User: The target is a glutaredoxin domain-containing protein from an unclassified Alteromonas: MKGETMFSLKKRRQKQRNALVSKAISKNSSEVTPGYEGLTLYHRKTCPFCRYVASYLKSKQLVLATRDITMRAAYAEELIKQGGKRQVPCLRIEQGSKVKWLYESADIVAYIEKYKPA

The starting nanobody is: QLQLVETGGGLVKPGGSLRLSCVVSGFSVYPNIMAWVRQAPGKELEWVSTIIPLIGETYYEDSVRGRFTISTDNAKNTLYLQMSSLKPEDTAVYYCARSRGSGDSFKSGLDPWGQGTQVTVSS

In silico complex, binder last:
């Protein structure tokens, strides 16, 4: 702890949480479209904007990892604590060691439209 | 350059009908989520209706359900609001908008907007 600030410790804990979520996602991602493994959609079945994103993905023949926040409390907790708010749809974007949380259905669709699978 | 132009407003008696049009340029109505909102004098913006063309779903604020119908003509890149059984409380400036929204709020994430068209329902 010597030489570490509260800010530094908080950032290290966030990085550790990101790694745990990433590991859990990849363990369960058997049907994800190749090259899209870094994208996870947090959603709720009754949300019209979530269905909009899902229908966009279907029209592009894309399958992403998904987390239904009504099916598991842990998914809602990840969204709130790591993403910043209980709002869906939300796209979790993993880029190397960094994780980005993108809200707003139109922004999510625009991001996926420009996405270049590796 | 994104532009939405509303037309079809006017003065109408209670019980009457109007059809609002919103001609869109600079982006396609399909597959975008489109909305109608309104603002009465001295009041906050009210959400009226949303259409999600990609899933074929329409949504209405409770006070207009059964009286208003949202639709699109994709070939003309135009959004419509058919209003019937109009009431004095429907008096407002009506705006069309593209929705970028999420969650349960149809009012959030509206960009861009039109300039609006005045609807006045008075005996």

How does it sit?

Expert: All structures and binding effects here are inferred by computation, not observed. Numbering is sequential along each chain.

Binder I33, I52, L54 and F106 cover a helical patch around target P48, F49 and Y52. Binder E57, R100 and D104 form salt bridges with target R51, D107 and R44, respectively. In CDR3, G101 and G103 hydrogen-bond backbone to backbone with target S105 and V88. This design is the first baseline.

User: What about S to M at position 102, G to I at 103 and D to Q at 104?

Expert: It ranks worse. The original residues hold target Q87, V88 and R44, and the variant cannot be placed reliably. Added bulk and a lost negative charge may both matter.

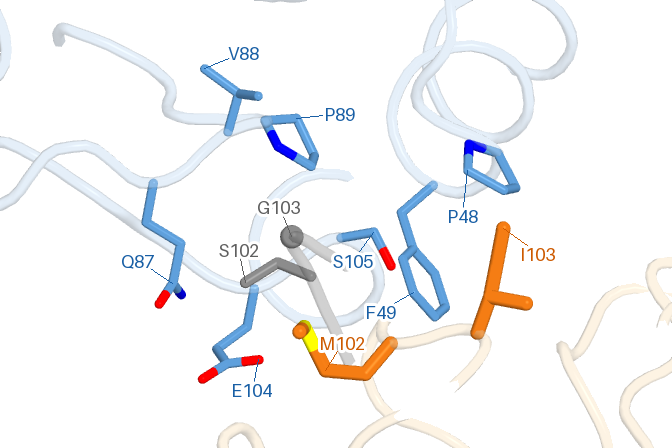
Mutations at 102 and 103 overlay the earlier pose near target Q87 and V88, with old side chains gray, new ones orange and target residues blue. Throughout, dashed lines are the polar contacts of just the one model drawn; the discussion ignores those that don't recur across predictions.

User: R to Y at position 100, D to S at 104 and F to W at 106?

Expert: Predicted binding is far weaker. No dependable pose emerges, but the charges that pair with target D107 and R44 are both gone.

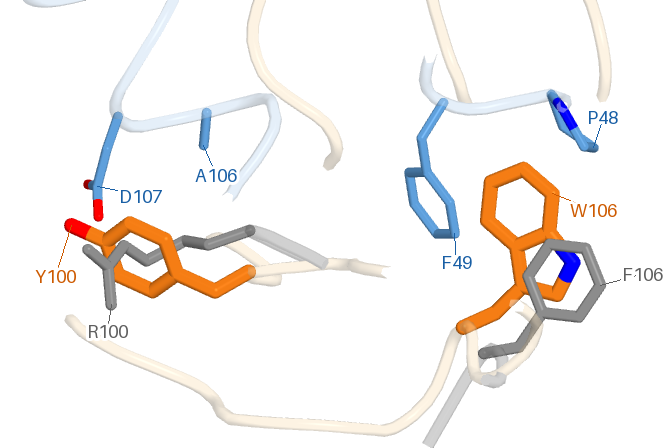
Mutations at 100 and 106 appear beside target F49 and D107.

User: L to D at position 54, S to A at 102 and D to N at 104?

Expert: This comes out behind in the prediction, with its placement uncertain. Aspartate probably suits the leucine's spot against target Y52 and Y56 poorly, and the other mutations remove a hydroxyl and a charge that engage target Q87 and R44.

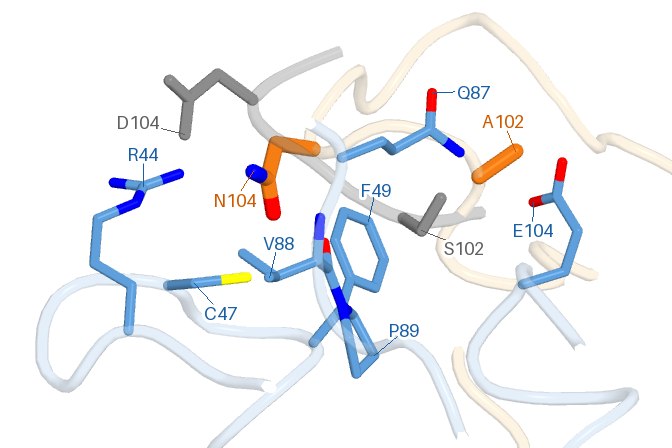
Mutations at 102 and 104 overlay the earlier pose near target R44 and Q87.

User: I to K at position 33, I to H at 55 and D to L at 104?

Expert: It ranks far worse and has no trustworthy pose. Lysine may be costly where isoleucine meets target F49 and Y52, while leucine cannot form the salt bridge with target R44.

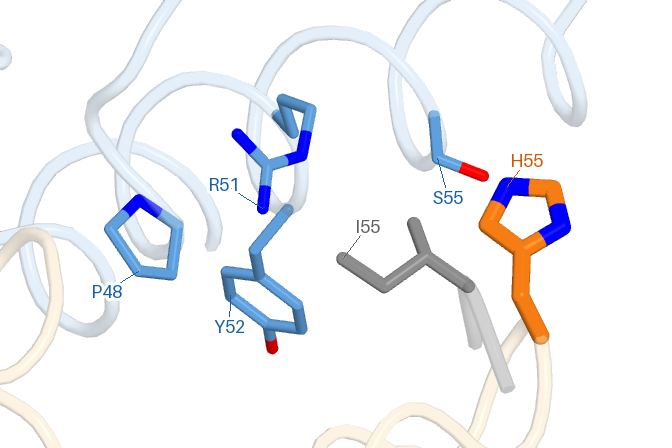
The mutation at 55 overlays the earlier pose near target R51.

User: P to E at position 31, I to P at 33 and F to I at 106?

Expert: This ranks better and becomes the baseline. Binder P31 only grazes target Y52, whereas E31 hydrogen-bonds to it through the backbone, perhaps because replacing proline frees an amide. Binder P33 and I106 keep their predecessors' partners with smaller side chains. No mutation can be credited alone.

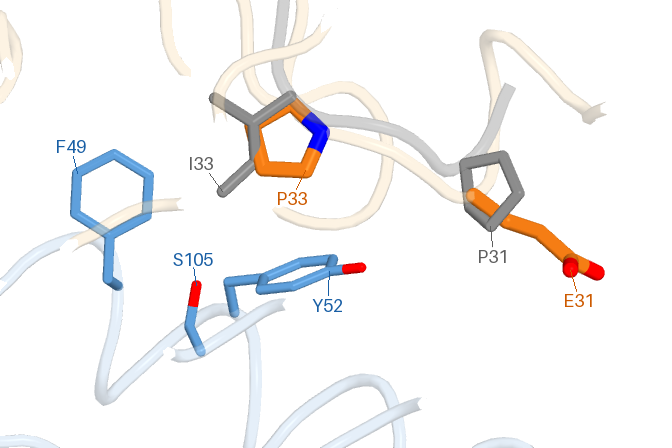
Mutations at 31 and 33 appear beside target F49 and Y52.

User: Y to H at position 30 and G to S at 109?

Expert: The pair is predicted to strengthen binding and is carried forward. Position 30 has no stable contact either way. Binder S109 now brushes target E104, and binder S108 settles against target F49, so the benefit may be indirect.

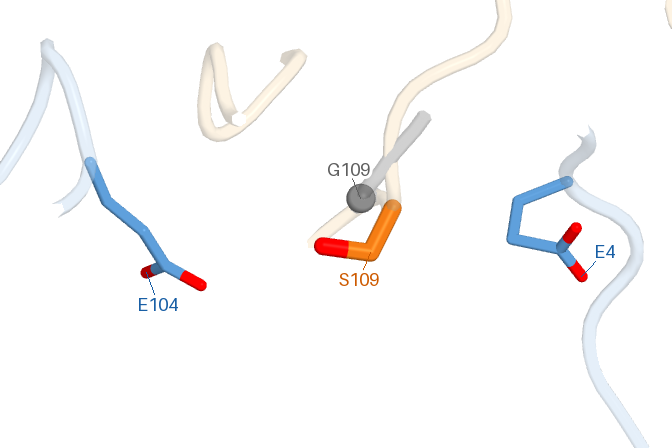
The mutation at 109 appears near target E104, with the old binder overlaid on the new pose.

User: E to Y at position 31 and I to F at 106?

Expert: Predicted binding is about the same, so the baseline stays. Both positions keep their contacts. The pose shifts: binder S102 gains packing against target Q87, while binder R100 and S108 lose target E104 and F49, respectively.

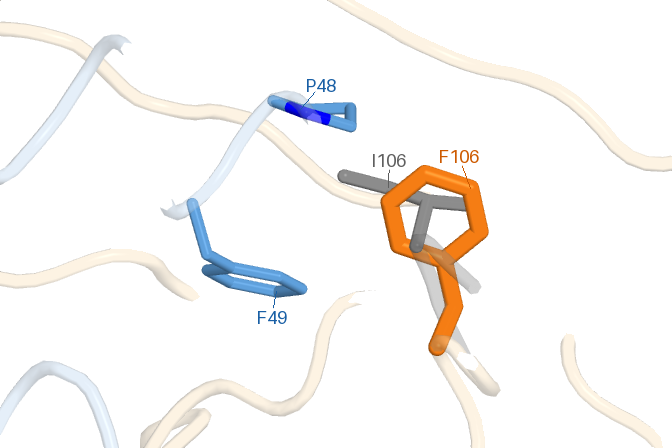
The mutation at 106 appears beside target P48 and F49.

User: E to D at position 31, P to I at 33 and S to G at 108?

Expert: This falls far behind in the prediction. The replaced residues all touch target F49 or Y52, but without a reliable new pose, the contacts cannot identify the cause.

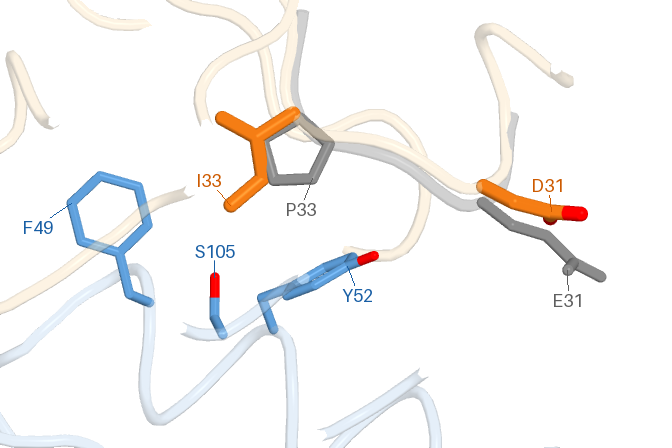
Mutations at 31 and 33 are drawn with target F49 and Y52.

User: S to N at position 99, S to D at 105 and S to G at 108?

Expert: Predicted binding is stronger, making this the baseline. Binder N99 rests against target F49, which serine only skims. Binder 105 stays peripheral, and G108 gives up its position's contact with that ring. Asparagine's longer reach may compensate, though its effect is not isolated.

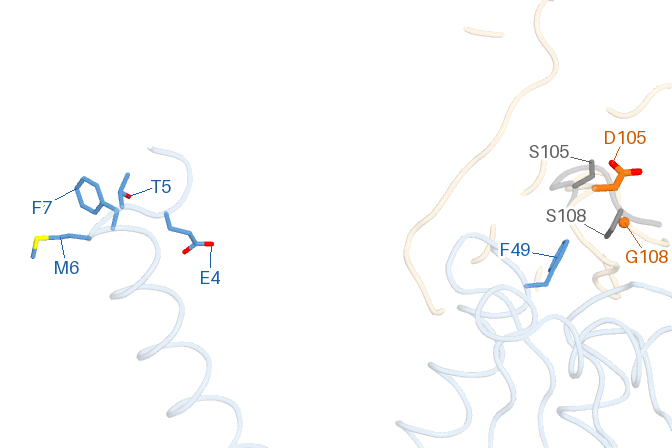
Mutations at 105 and 108 appear near target M6 and F49.

User: I to T at position 55, R to F at 100 and G to N at 103?

Expert: The design ranks far worse. Binder F100 still meets target A106 but loses arginine's backbone bonds and its salt bridges to target E104 and D107. Binder S109 also loses its hydrogen bond to target E104. Since binder T55 keeps its contact and N103 adds some, losing arginine is the likeliest cause.

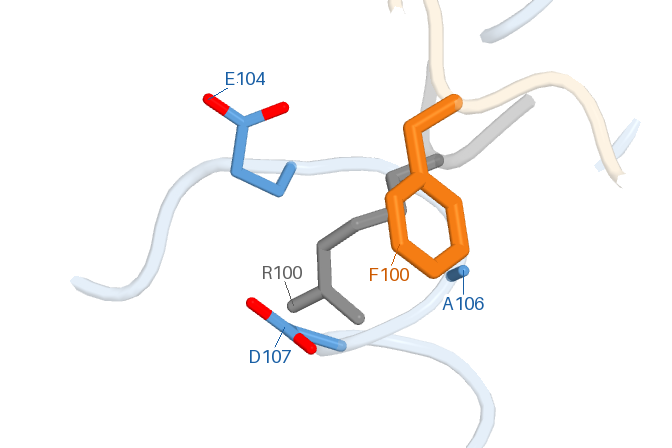
The mutation at 100 appears beside target E104, A106 and D107.

User: N to L at position 32, G to I at 101 and S to Q at 102?

Expert: These are predicted to weaken binding greatly, leaving the pose unresolved. Binder G101 bonds to the backbone of target S105, a close approach that branched isoleucine may obstruct.

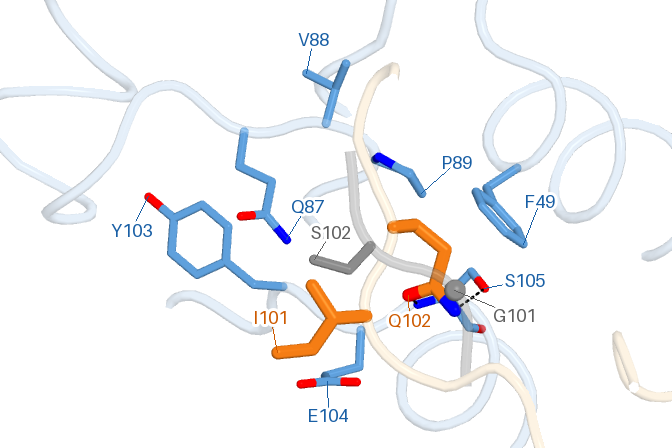
Mutations at 101 and 102 appear near target Q87 and S105.

User: I to L at position 52, N to S at 99 and R to L at 100?

Expert: Predicted binding is much weaker, with no clear placement. Leucine cannot replace arginine's salt bridges, and the other mutations may loosen packing around target F49.

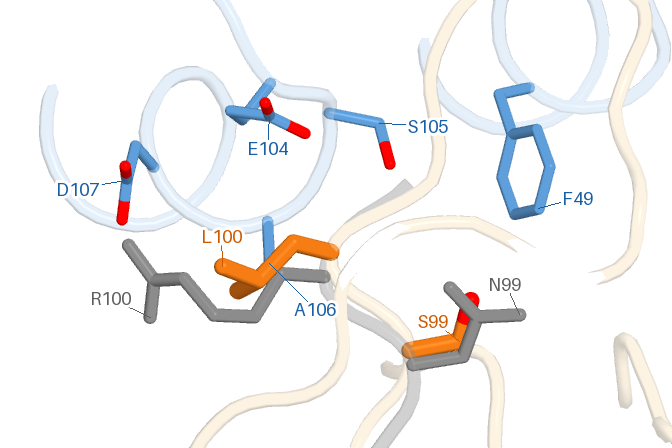
Mutations at 99 and 100 appear with target F49, E104 and D107.

User: P to M at position 33, N to A at 99 and D to N at 104?

Expert: It ranks far worse. The new contacts are uncertain, but the mutations alter the cover over target F49 and neutralize the partner of target R44.

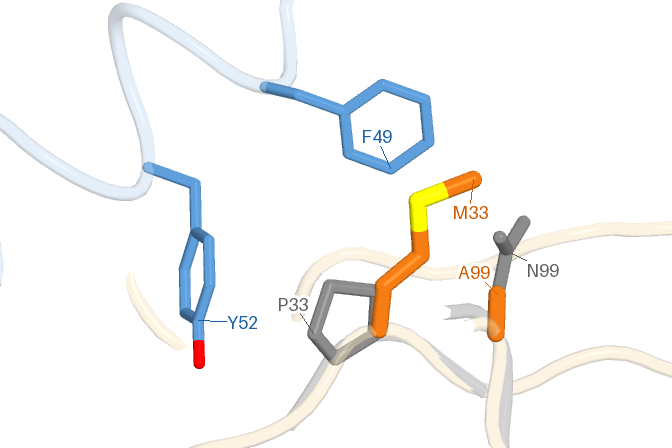
Mutations at 33 and 99 overlay the earlier pose near target F49 and Y52.

User: N to L at position 99 and I to P at 106?

Expert: The pair comes out far behind in the prediction. Binder L99 still lies against target F49, but P106 hardly reaches it and leaves target P48. The pose shifts, and binder R100 and S109 both lose target E104. Proline may be distorting CDR3.

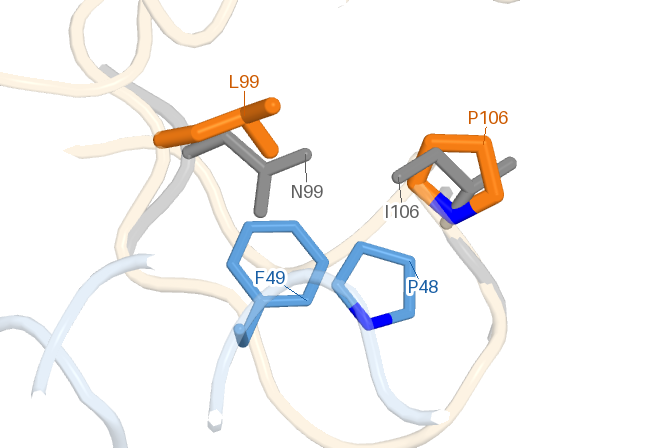
Mutations at 99 and 106 appear beside target P48 and F49.

User: P to M at position 33, G to P at 101 and I to F at 106?

Expert: Predicted binding is far weaker, and no convincing pose forms. Proline at 101 restricts the backbone and lacks an amide hydrogen, which could disrupt the pairing with target S105.

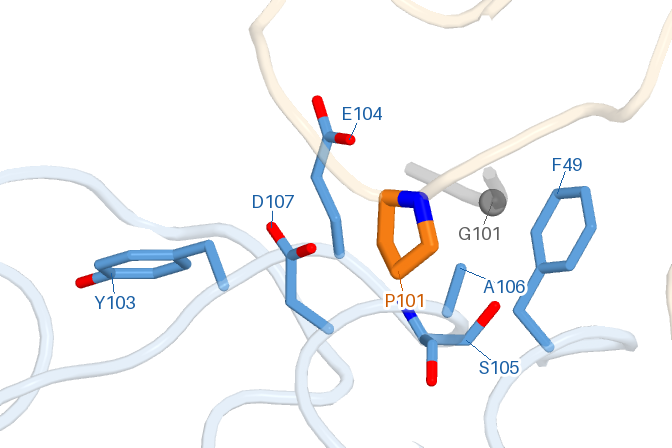
The mutation at 101 overlays the earlier pose near target S105.

User: I to Y at position 52 and I to L at 106?

Expert: This ranks far worse, without a settled pose. Both isoleucines press against target P48 and F49, where a larger ring or different branching may fit badly.

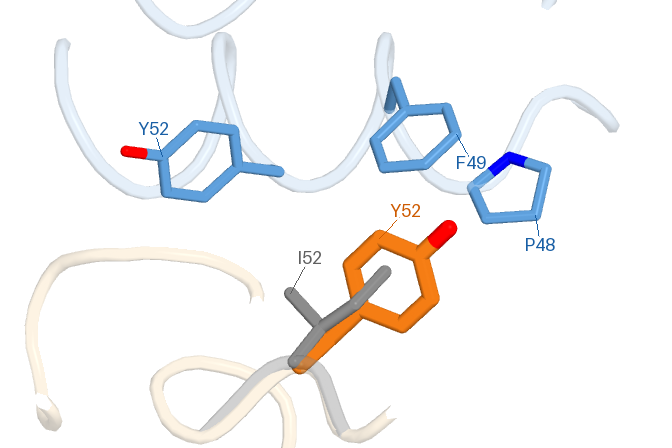
The mutation at 52 overlays the earlier pose near target P48, F49 and Y52.

User: P to I at position 33 and I to F at 106?

Expert: Together they are predicted to weaken binding sharply, and their placement around target F49 is unclear. Binder F106 is tolerated earlier alongside Y31, so suspicion falls on position 33 or the combination. Both residues occur in the starting design, suggesting that context matters.

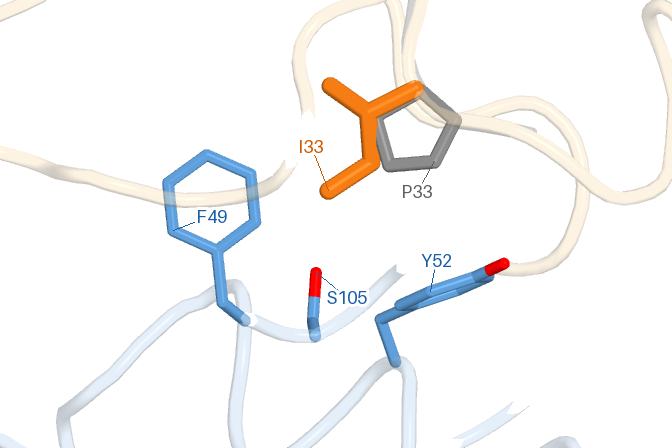
The mutation at 33 overlays the earlier pose near target F49 and Y52.

User: Which design is best overall?

Expert: The one carrying H30, E31, P33, N99, D105, I106, G108 and S109: QLQLVETGGGLVKPGGSLRLSCVVSGFSVHENPMAWVRQAPGKELEWVSTIIPLIGETYYEDSVRGRFTISTDNAKNTLYLQMSSLKPEDTAVYYCARNRGSGDDIKGSLDPWGQGTQVTVSS

It ranks far better than the start, and its predicted interface is moderately confident.

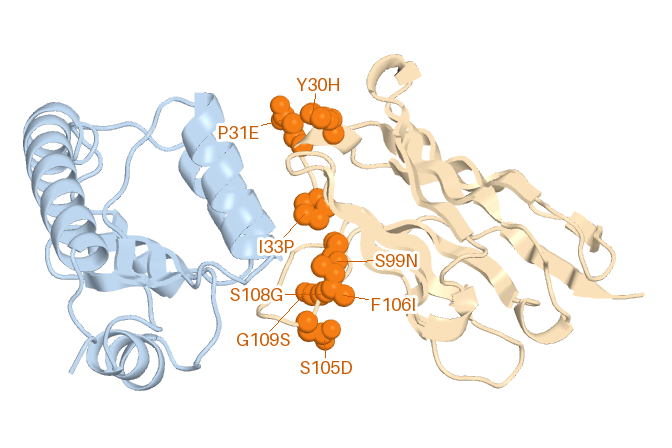
The final complex shows the target in pale blue and the binder in pale orange, with mutated side chains as orange spheres.

User: What does this target want from a binder?

Expert: The predictions favor compact packing around target P48, F49 and Y52, supplied by binder P33, I52, N99 and I106, with hydrophobic L54 alongside. They also favor complementary charges: binder R100 for target E104 and D107, and binder D104 for target R44. Binder E57 pairs with target R51 but is never varied. Glycines at binder 101 and 103 appear to suit backbone pairing, while serines at 102 and 109 hydrogen-bond to target Q87 and E104.

Because the mutations come in groups, individual preferences remain inferences. The predictions argue against removing the charges at 100 and 104, crowding positions 33, 52 or 101, and placing proline at 101 or 106.